A proline set between an aspartate and a leucine in a surface loop is the landmark of this site, on a ubiquitin-like domain-containing protein from Scenedesmaceae. The binder is an antibody Fv. All structures and outcomes here come from a structure prediction model, and real binding may differ.

Target: MDLGQLEATKAAWGDERAKEIAQEEGQDCSIVLQLPDGTQHPHTFKMGATVAYVKLQVEQAYSIPMGKQKLTTSQGKTLIDPLSLADCPGITPDAACLVLVSEIGE

Starting Fv: VH: QVQLQQSGTELKKPGASVKISCKATGYTFTYRAIEWIKQRPGHGLEWIGEIFPFAGLANYNENFKGKATFTANTSSNTVYMQLSSLTSEDSAVYYCARLSSYATIQYWGQGTLVTVSA VL: DIVMTQSQKFMSTSVGDRVSVTCKASQNIDYDLAWYQEKPGQSPKTLIYSVSKPPSGVPDRFTGSASGTDFTLTITNVQSEDLAEYFCQQYSESRFTFGGGTKLEIK

Here is the predicted structure of the unmutated complex.
Amino acid sequence: MDLGQLEATKAAWGDERAKEIAQEEGQDCSIVLQLPDGTQHPHTFKMGATVAYVKLQVEQAYSIPMGKQKLTTSQGKTLIDPLSLADCPGITPDAACLVLVSEIGE
Amino acid sequence: QVQLQQSGTELKKPGASVKISCKATGYTFTYRAIEWIKQRPGHGLEWIGEIFPFAGLANYNENFKGKATFTANTSSNTVYMQLSSLTSEDSAVYYCARLSSYATIQYWGQGTLVTVSA
Amino acid sequence: DIVMTQSQKFMSTSVGDRVSVTCKASQNIDYDLAWYQEKPGQSPKTLIYSVSKPPSGVPDRFTGSASGTDFTLTITNVQSEDLAEYFCQQYSESRFTFGGGTKLEIK
């Protein structure tokens, strides 16, 4: 195996980090939060924001404790805390996306 | 380039506590969780929990509640894990780590060896 | 908790061989399964995500597959640098869990 092949392998593995940095800063994303009472509230987040960050904003704005929140897409996919919005299926910067907020365990 | 730099090796006696630091560079610190992972020979990898530095919010594995505590200092881009009431079972390598956009654990610190012995 | 089981803790093989590392989940985890490689003295690295997808730069000889809750990492044309421990991990829920690991030894 020559040095060129080895160096190409190492360089290729390093490139994933550059892509992830670009995704963390992301475009603006319009999210319509539907609260448990059925009311809808438009918000703007970065595509790189985590689901945990969104839950914190919901707590601050609407007084629903983060630990009681369950966020789901209109397709029924439950969103877990460490995912960024860019990694959530059905969430894109191209159009407003509906996210349902429900309370866990009453 | 994302980098996680951990504090150095710790030698402790039973009953003591230890605080491990993890300094993050190369990304926006406040928008990404830091994961903590324990590795003991013969026991594999065990997820301890995660901290979200934007508010110091933490999720803990039930097995580590009361043992591990996470804090963050956003002005220094550093998270901390404190382990209390150390026993020989706490002797391990501890990693801080961060998820990739694929939701897998891609960025690992170099590890911190904690040895607990009388 | 979702239990991830790697029933073989050790495997031995030779350069050029084909080996399969297996992992079983205690419940349906959809496609939320990753494989990690940990070489001696190095931190773990992702080999496979979403059951079968390699990150950029992972050699083609590493492939992943699934049948129900049984997951397989296949290594073809094994190289001496593949000496490592291999772990599966589920990320279907926030409480991440790992398989116990499989150490691959190269004769």

Numbering runs sequentially along each chain. Antibody residues are marked VH or VL; all others belong to the target. Each candidate is built on the incumbent, the best design so far, and compared with it.

## Candidate 1: VH Phe54

The first substitution is VH phenylalanine 54 to leucine, in CDR-H2, where the ring lies against Ala52, Tyr53 and Leu56 on a target helix. It is predicted to diminish binding, so the starting design stays. The pose shifts and leucine keeps only Tyr53, suggesting that this hydrophobic patch needs the breadth of a ring.

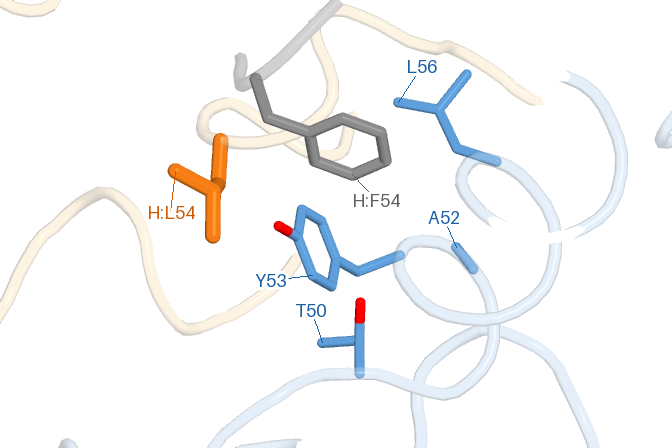
VH phenylalanine 54 to leucine, with the old side chain gray, the new one orange, and target residues including Ala52, Tyr53 and Leu56 blue. These views use one predicted model apiece and draw its polar contacts as dashes; the discussion ignores those that don't recur across predictions.

## Candidate 2: VH Arg32

In CDR-H1, VH arginine 32 to tyrosine replaces a side chain that forms a salt bridge with the target's Glu24. This candidate is far less likely to bind, by the model, and is dropped. No reliable pose emerges. Losing the bridge may contribute, as may fitting a rigid ring where a flexible chain lay.

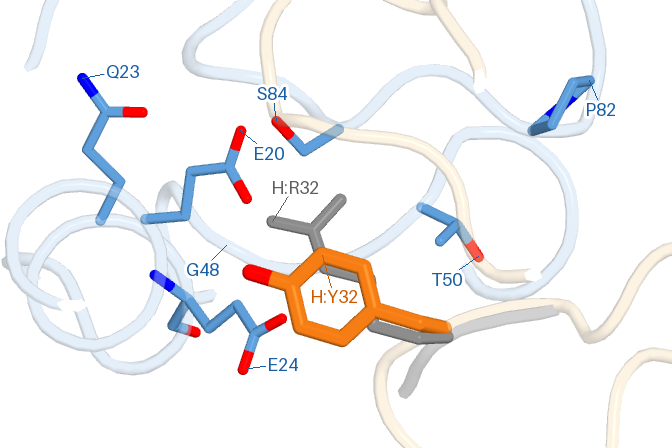
VH arginine 32 to tyrosine, overlaid on the earlier pose near target Glu24, Gly48 and Thr50.

## Candidate 3: VH Ala103 and VL Ser94

VH alanine 103 to tryptophan comes with VL serine 94 to valine. The alanine grazes target Leu83, and the serine grazes Ile80 and Asp81. Together they are predicted to diminish binding, and neither is kept. The model cannot place the Fv with confidence. Tryptophan may be too bulky here, but the two effects cannot be separated.

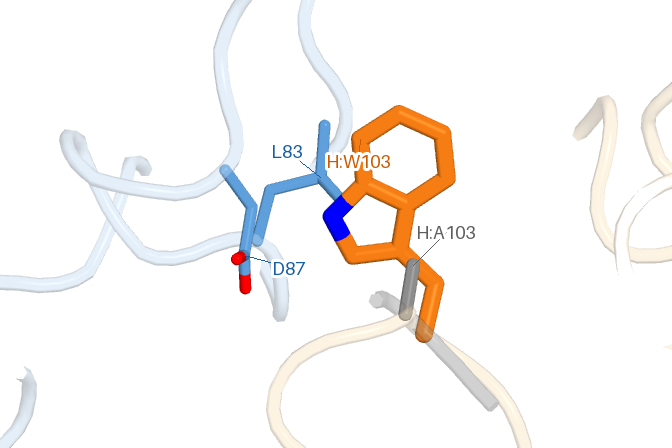
VH alanine 103 to tryptophan, with target Leu83 and Asp87.

## Candidate 4: VH Arg32

VH arginine 32 to asparagine puts a short, neutral amide in place of the salt-bridge partner of Glu24. Predicted binding is greatly diminished, and arginine stays. Again the pose is uncertain. Two very different replacements now fare alike, suggesting that the starting pose depends on something arginine supplies.

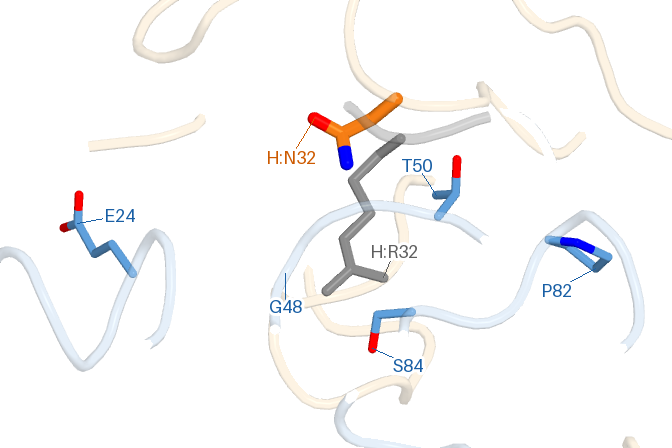
VH arginine 32 to asparagine, with target Glu24, Gly48 and Thr50.

## Candidate 5: VH Glu35

VH glutamate 35 to arginine reverses the charge of a CDR-H1 residue that only brushes target Pro82. By the model, the result is much less likely to bind, and it is discarded. It has no dependable pose. So light a contact explains little, though a longer, positive side chain might crowd the proline or disturb the antibody's own loops.

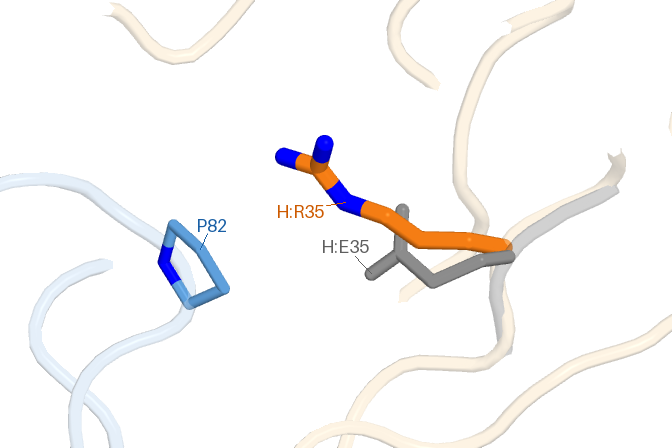
VH glutamate 35 to arginine, superposed on the earlier pose beside target Pro82.

## Candidate 6: VL Ser92

VL serine 92 to lysine alters a CDR-L3 position in glancing contact with target Ile80. Predicted binding is essentially unchanged, and the incumbent stands. Lysine touches Ile80 just as lightly, so its extra length and charge probably point into solvent.

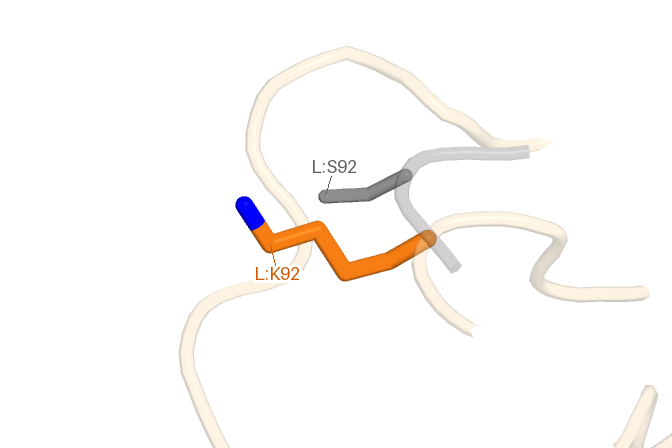
VL serine 92 to lysine, with no target residue near enough to draw.

## Candidate 7: VH Phe52

VH phenylalanine 52 to asparagine removes a CDR-H2 ring that rests on target Ala52, Asp81 and Pro82. The candidate is less likely to bind, by the model, and is set aside. Its placement is unresolved. Aromatic rings pack well against proline, and a small polar amide probably cannot span the gap from that loop to the helix.

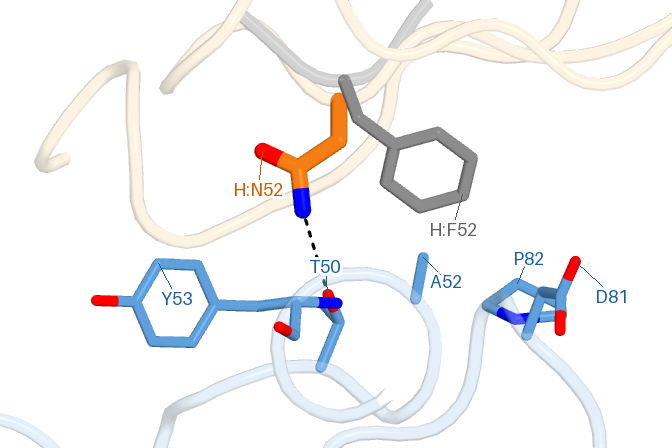
VH phenylalanine 52 to asparagine, with target Ala52, Asp81 and Pro82.

## Candidate 8: VL Ser94

VL serine 94 to glutamate lengthens a CDR-L3 side chain that just reaches target Ile80 and Asp81. This is predicted to boost binding, and the candidate becomes the incumbent. In a shifted pose, the glutamate packs against Ile80, Asp81 and Pro82. Its negative charge sits close to that of Asp81, so the added packing seems to outweigh the repulsion.

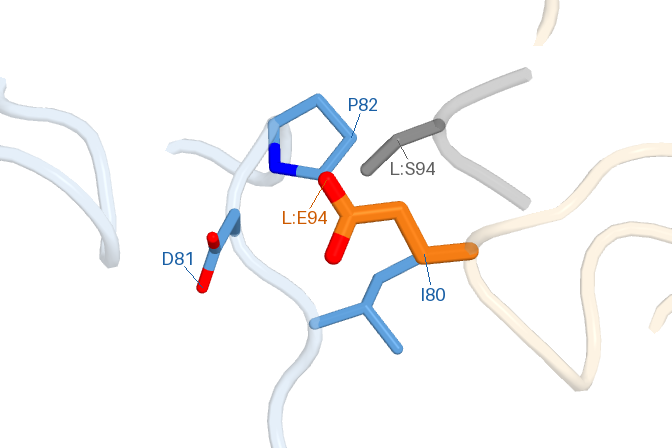
VL serine 94 to glutamate, with target Ile80, Asp81 and Pro82.

## Candidate 9: VH Ala33 and Phe54

VH alanine 33 to glutamine is paired with VH phenylalanine 54 to histidine. The alanine skims target Pro82, while the phenylalanine covers Ala52, Tyr53 and Leu56. The pair is predicted to diminish binding sharply and is not retained. No convincing pose is found. Glutamine could crowd the proline and histidine may be too polar for the patch, but neither is tested alone.

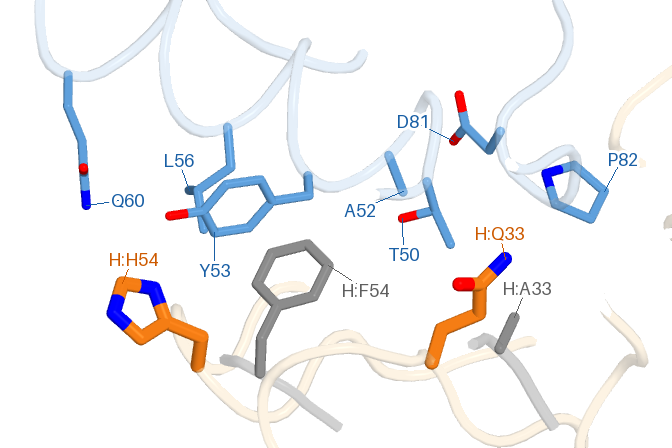
VH alanine 33 to glutamine and phenylalanine 54 to histidine, with target Ala52, Tyr53, Leu56 and Pro82.

## Candidate 10: VH Arg32

VH arginine 32 to glutamate is made on an incumbent whose arginine now hydrogen-bonds to the target backbone at Glu24 and Gly48. The candidate is about as likely to bind, by the model, so arginine is retained.

The pose moves, leaving glutamate faintly touching Thr50. VH Tyr31 trades Glu25 for packing on Tyr53 and a backbone hydrogen bond to Thr50, and VH Tyr102 gains a backbone hydrogen bond to Asp87. VH Leu57 loses Met66, and VL Glu94 loses its packing on Asp81. These changes may cancel out. Positive charge is apparently dispensable in this background, unlike what the tyrosine and asparagine results on the starting design might suggest.

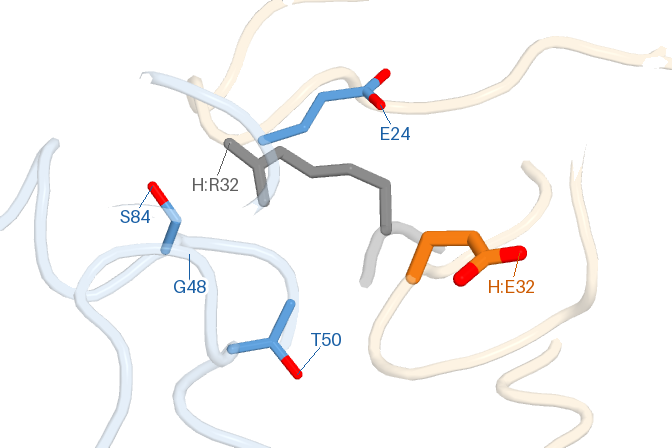
VH arginine 32 to glutamate, with target Glu24, Gly48 and Thr50.

## Candidate 11: VH Ser101 and VL Glu94

This candidate combines VH serine 101 to lysine with VL glutamate 94 to tyrosine. The serine lightly touches target Asp87, and the glutamate lies along Ile80, Asp81 and Pro82, near the aspartate's like charge. The model makes it far less likely to bind, and the incumbent holds. It yields no trustworthy pose. Both charge changes look sensible near aspartates, so shape may matter more, though either substitution could be responsible.

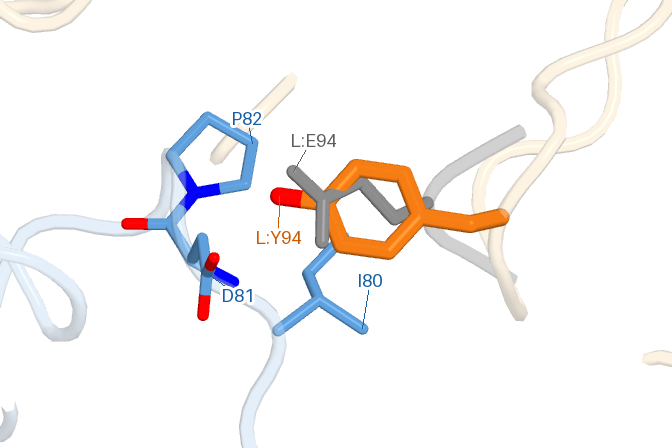
VL glutamate 94 to tyrosine, laid over the earlier pose with target Ile80, Asp81 and Pro82.

## Candidate 12: VH Tyr31

VH tyrosine 31 to leucine exchanges a CDR-H1 ring that packs against target Glu25 and Gly48. A boost in binding is predicted, making this the new incumbent. Leucine settles on Glu24 as the pose shifts. VH Arg32 regains its salt bridge to Glu24, VH Arg98 switches its bridge from Glu24 to Glu20, and VH Ser101 adds a backbone hydrogen bond to Glu20. The smaller side chain may let the heavy chain sit better along this acidic helix.

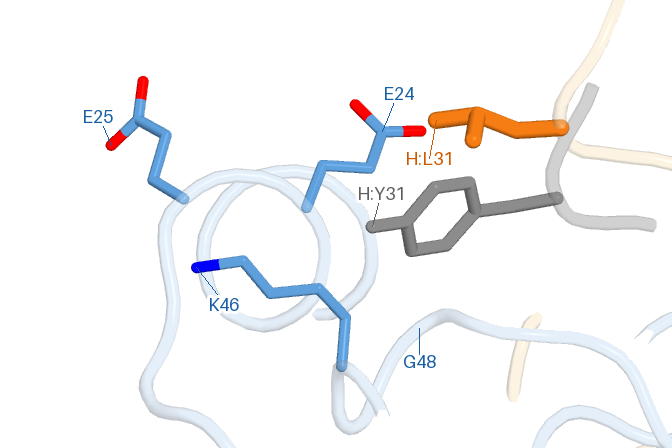
VH tyrosine 31 to leucine, with target Glu24, Glu25 and Gly48.

## Candidate 13: VH Tyr27 and Tyr102

VH tyrosine 27 to phenylalanine accompanies VH tyrosine 102 to isoleucine. The former tyrosine grazes target Arg17, and the latter, in CDR-H3, leans on Glu16. Predicted binding is heavily diminished, and both are dropped.

In the altered pose, VH Phe27 brushes Glu24, VH Ile102 makes a backbone hydrogen bond to Asp87, and VH Leu31 picks up Glu25. VH Gly26 loses a backbone hydrogen bond to Arg17, while VH Arg98 leaves both its Glu20 bridge and the like charge of Arg17. This mix does not explain so large a drop.

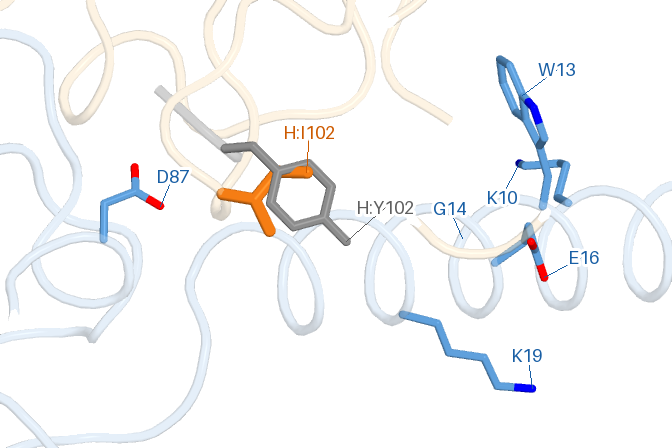
VH tyrosine 102 to isoleucine, with target Trp13, Glu16 and Asp87.

## Candidate 14: VH Ser101 and Tyr102

VH serine 101 to tyrosine and VH tyrosine 102 to glycine change adjacent CDR-H3 positions. The serine has a backbone hydrogen bond to target Glu20, and the tyrosine rests on Glu16. The candidate is more likely to bind, by the model, and takes over as incumbent.

The pose shifts. VH Gly102 forms a backbone hydrogen bond to Asp87, VH Tyr101 has no lasting target contact, and VH Leu31 gains Glu25. The salt bridges of VH Arg32 and Arg98 disappear, as does the latter's repulsion with Arg17. Candidate 13 shares many of these changes, so they cannot alone explain the gain. Glycine may let the loop fit more easily, but credit belongs to the pair.

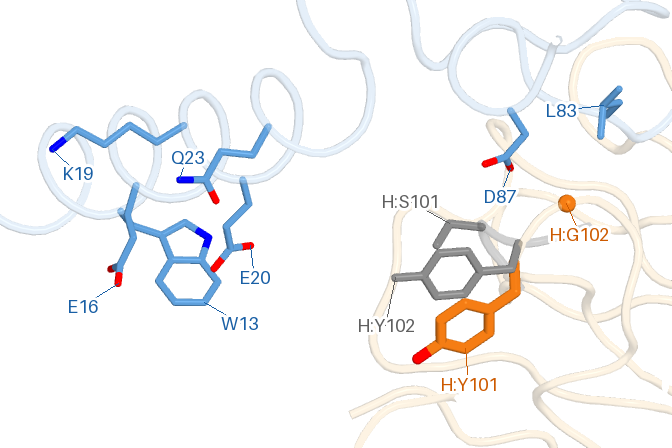
VH serine 101 to tyrosine and tyrosine 102 to glycine, with target Glu16, Glu20 and Asp87.

## Candidate 15: VH Leu99

VH leucine 99 to serine shortens a CDR-H3 side chain packed against target Pro82. The model predicts diminished binding, and leucine stays. Serine hardly reaches the proline, probably leaving part of its nonpolar ring uncovered.

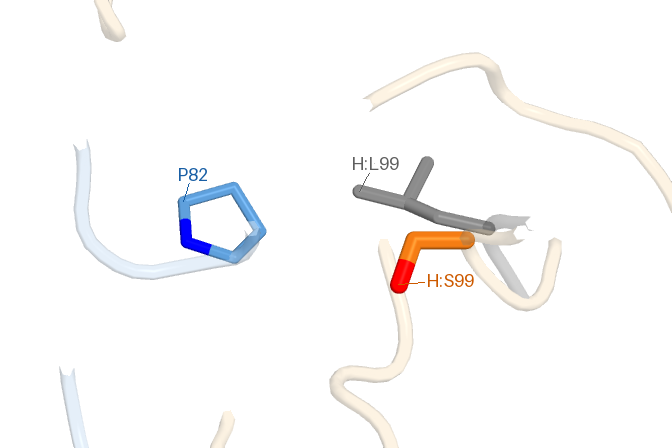
VH leucine 99 to serine beside target Pro82, with the old binder overlaid on the new pose.

## Candidate 16: VH Thr28 and Leu99

VH threonine 28 to asparagine is tried together with VH leucine 99 to serine. The threonine hydrogen-bonds to target Glu24 through both backbone and side chain, and the leucine covers Pro82. This candidate is less likely to bind, by the model, and is passed over.

VH Asn28 holds no steady contact, VH Ser99 only grazes Pro82, and VH Leu31 loses Glu25. New packing of VH Tyr101 on Gln23 and VL Phe96 on Pro82 apparently does not compensate. Since the serine is unfavorable alone, the cost of the asparagine is unclear.

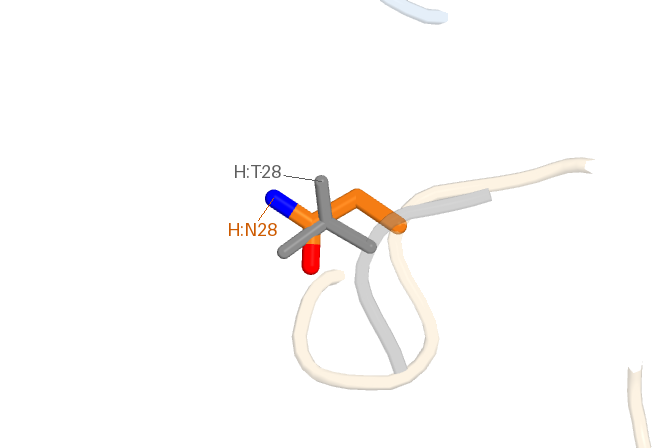
VH threonine 28 to asparagine, with the old binder overlaid on the new pose and no target residue within drawing range.

## Candidate 17: VH Gly102

VH glycine 102 to glutamine adds a side chain where the backbone hydrogen-bonds to target Asp87. It is predicted to diminish binding, so glycine remains. The pose shifts, glutamine merely brushes Asp87, and VH Leu31 loses Glu25. VH Tyr101 gains a hydrogen bond to Lys19, and VH Arg98 recovers its Glu20 bridge along with the repulsion from Arg17. A side chain here probably hinders the loop's approach to Asp87.

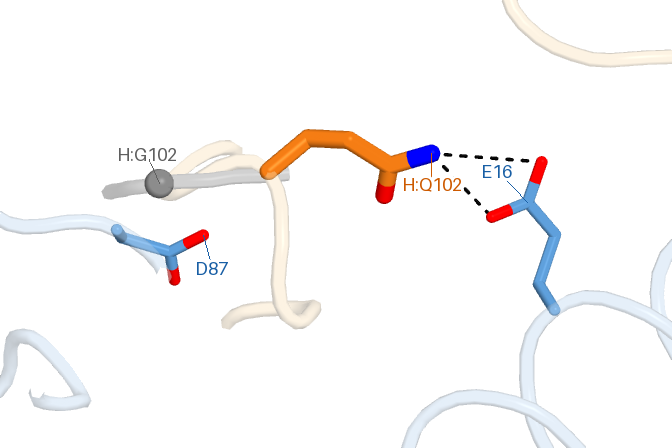
VH glycine 102 to glutamine with target Glu16 and Asp87, the old binder superposed on the new pose.

## What the target favors

The best design is candidate 14, which carries VL Glu94 with VH Leu31, Tyr101 and Gly102. By the model, it is far more likely to bind than the starting Fv, and its interface is confidently predicted.

Final Fv: VH: QVQLQQSGTELKKPGASVKISCKATGYTFTLRAIEWIKQRPGHGLEWIGEIFPFAGLANYNENFKGKATFTANTSSNTVYMQLSSLTSEDSAVYYCARLSYGATIQYWGQGTLVTVSA VL: DIVMTQSQKFMSTSVGDRVSVTCKASQNIDYDLAWYQEKPGQSPKTLIYSVSKPPSGVPDRFTGSASGTDFTLTITNVQSEDLAEYFCQQYSEERFTFGGGTKLEIK

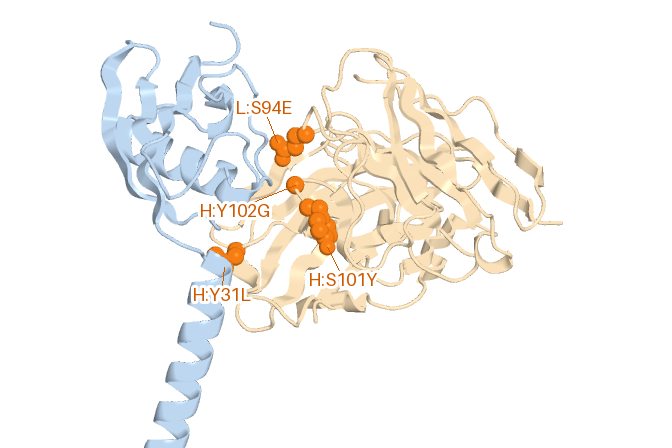
The final complex, with the target pale blue, the binder pale orange, and side chains that differ from the start as orange spheres.

The predictions favor close packing around target Pro82, with an aromatic ring at VH 52, a hydrophobic side chain such as leucine at VH 99, and glutamate over serine at VL 94. On the neighboring helix, Ala52, Tyr53 and Leu56 favor phenylalanine at VH 54. Along the acidic helix, leucine is preferred to tyrosine at VH 31, beside VH Thr28 and its hydrogen bonds to Glu24. Near Asp87, the preference is for glycine at VH 102, modelled with tyrosine at VH 101.

Other contacts are present but untested by substitution: VH Leu57 on Met66, VH Asn59 with Asp81, VH Glu50 on Pro82, VL Phe96 on Ile80, and salt bridges from VL Asp30 and Asp32 to Lys77.

The predictions argue against small polar replacements for the residues covering Pro82, arginine at VH 35, and tyrosine or asparagine at VH 32, at least in the starting design. Charge pairing alone is a poor guide: the best design gives up salt bridges to Glu20 and Glu24 and tolerates glutamates beside Asp81, so the fit of each side chain appears to count for more.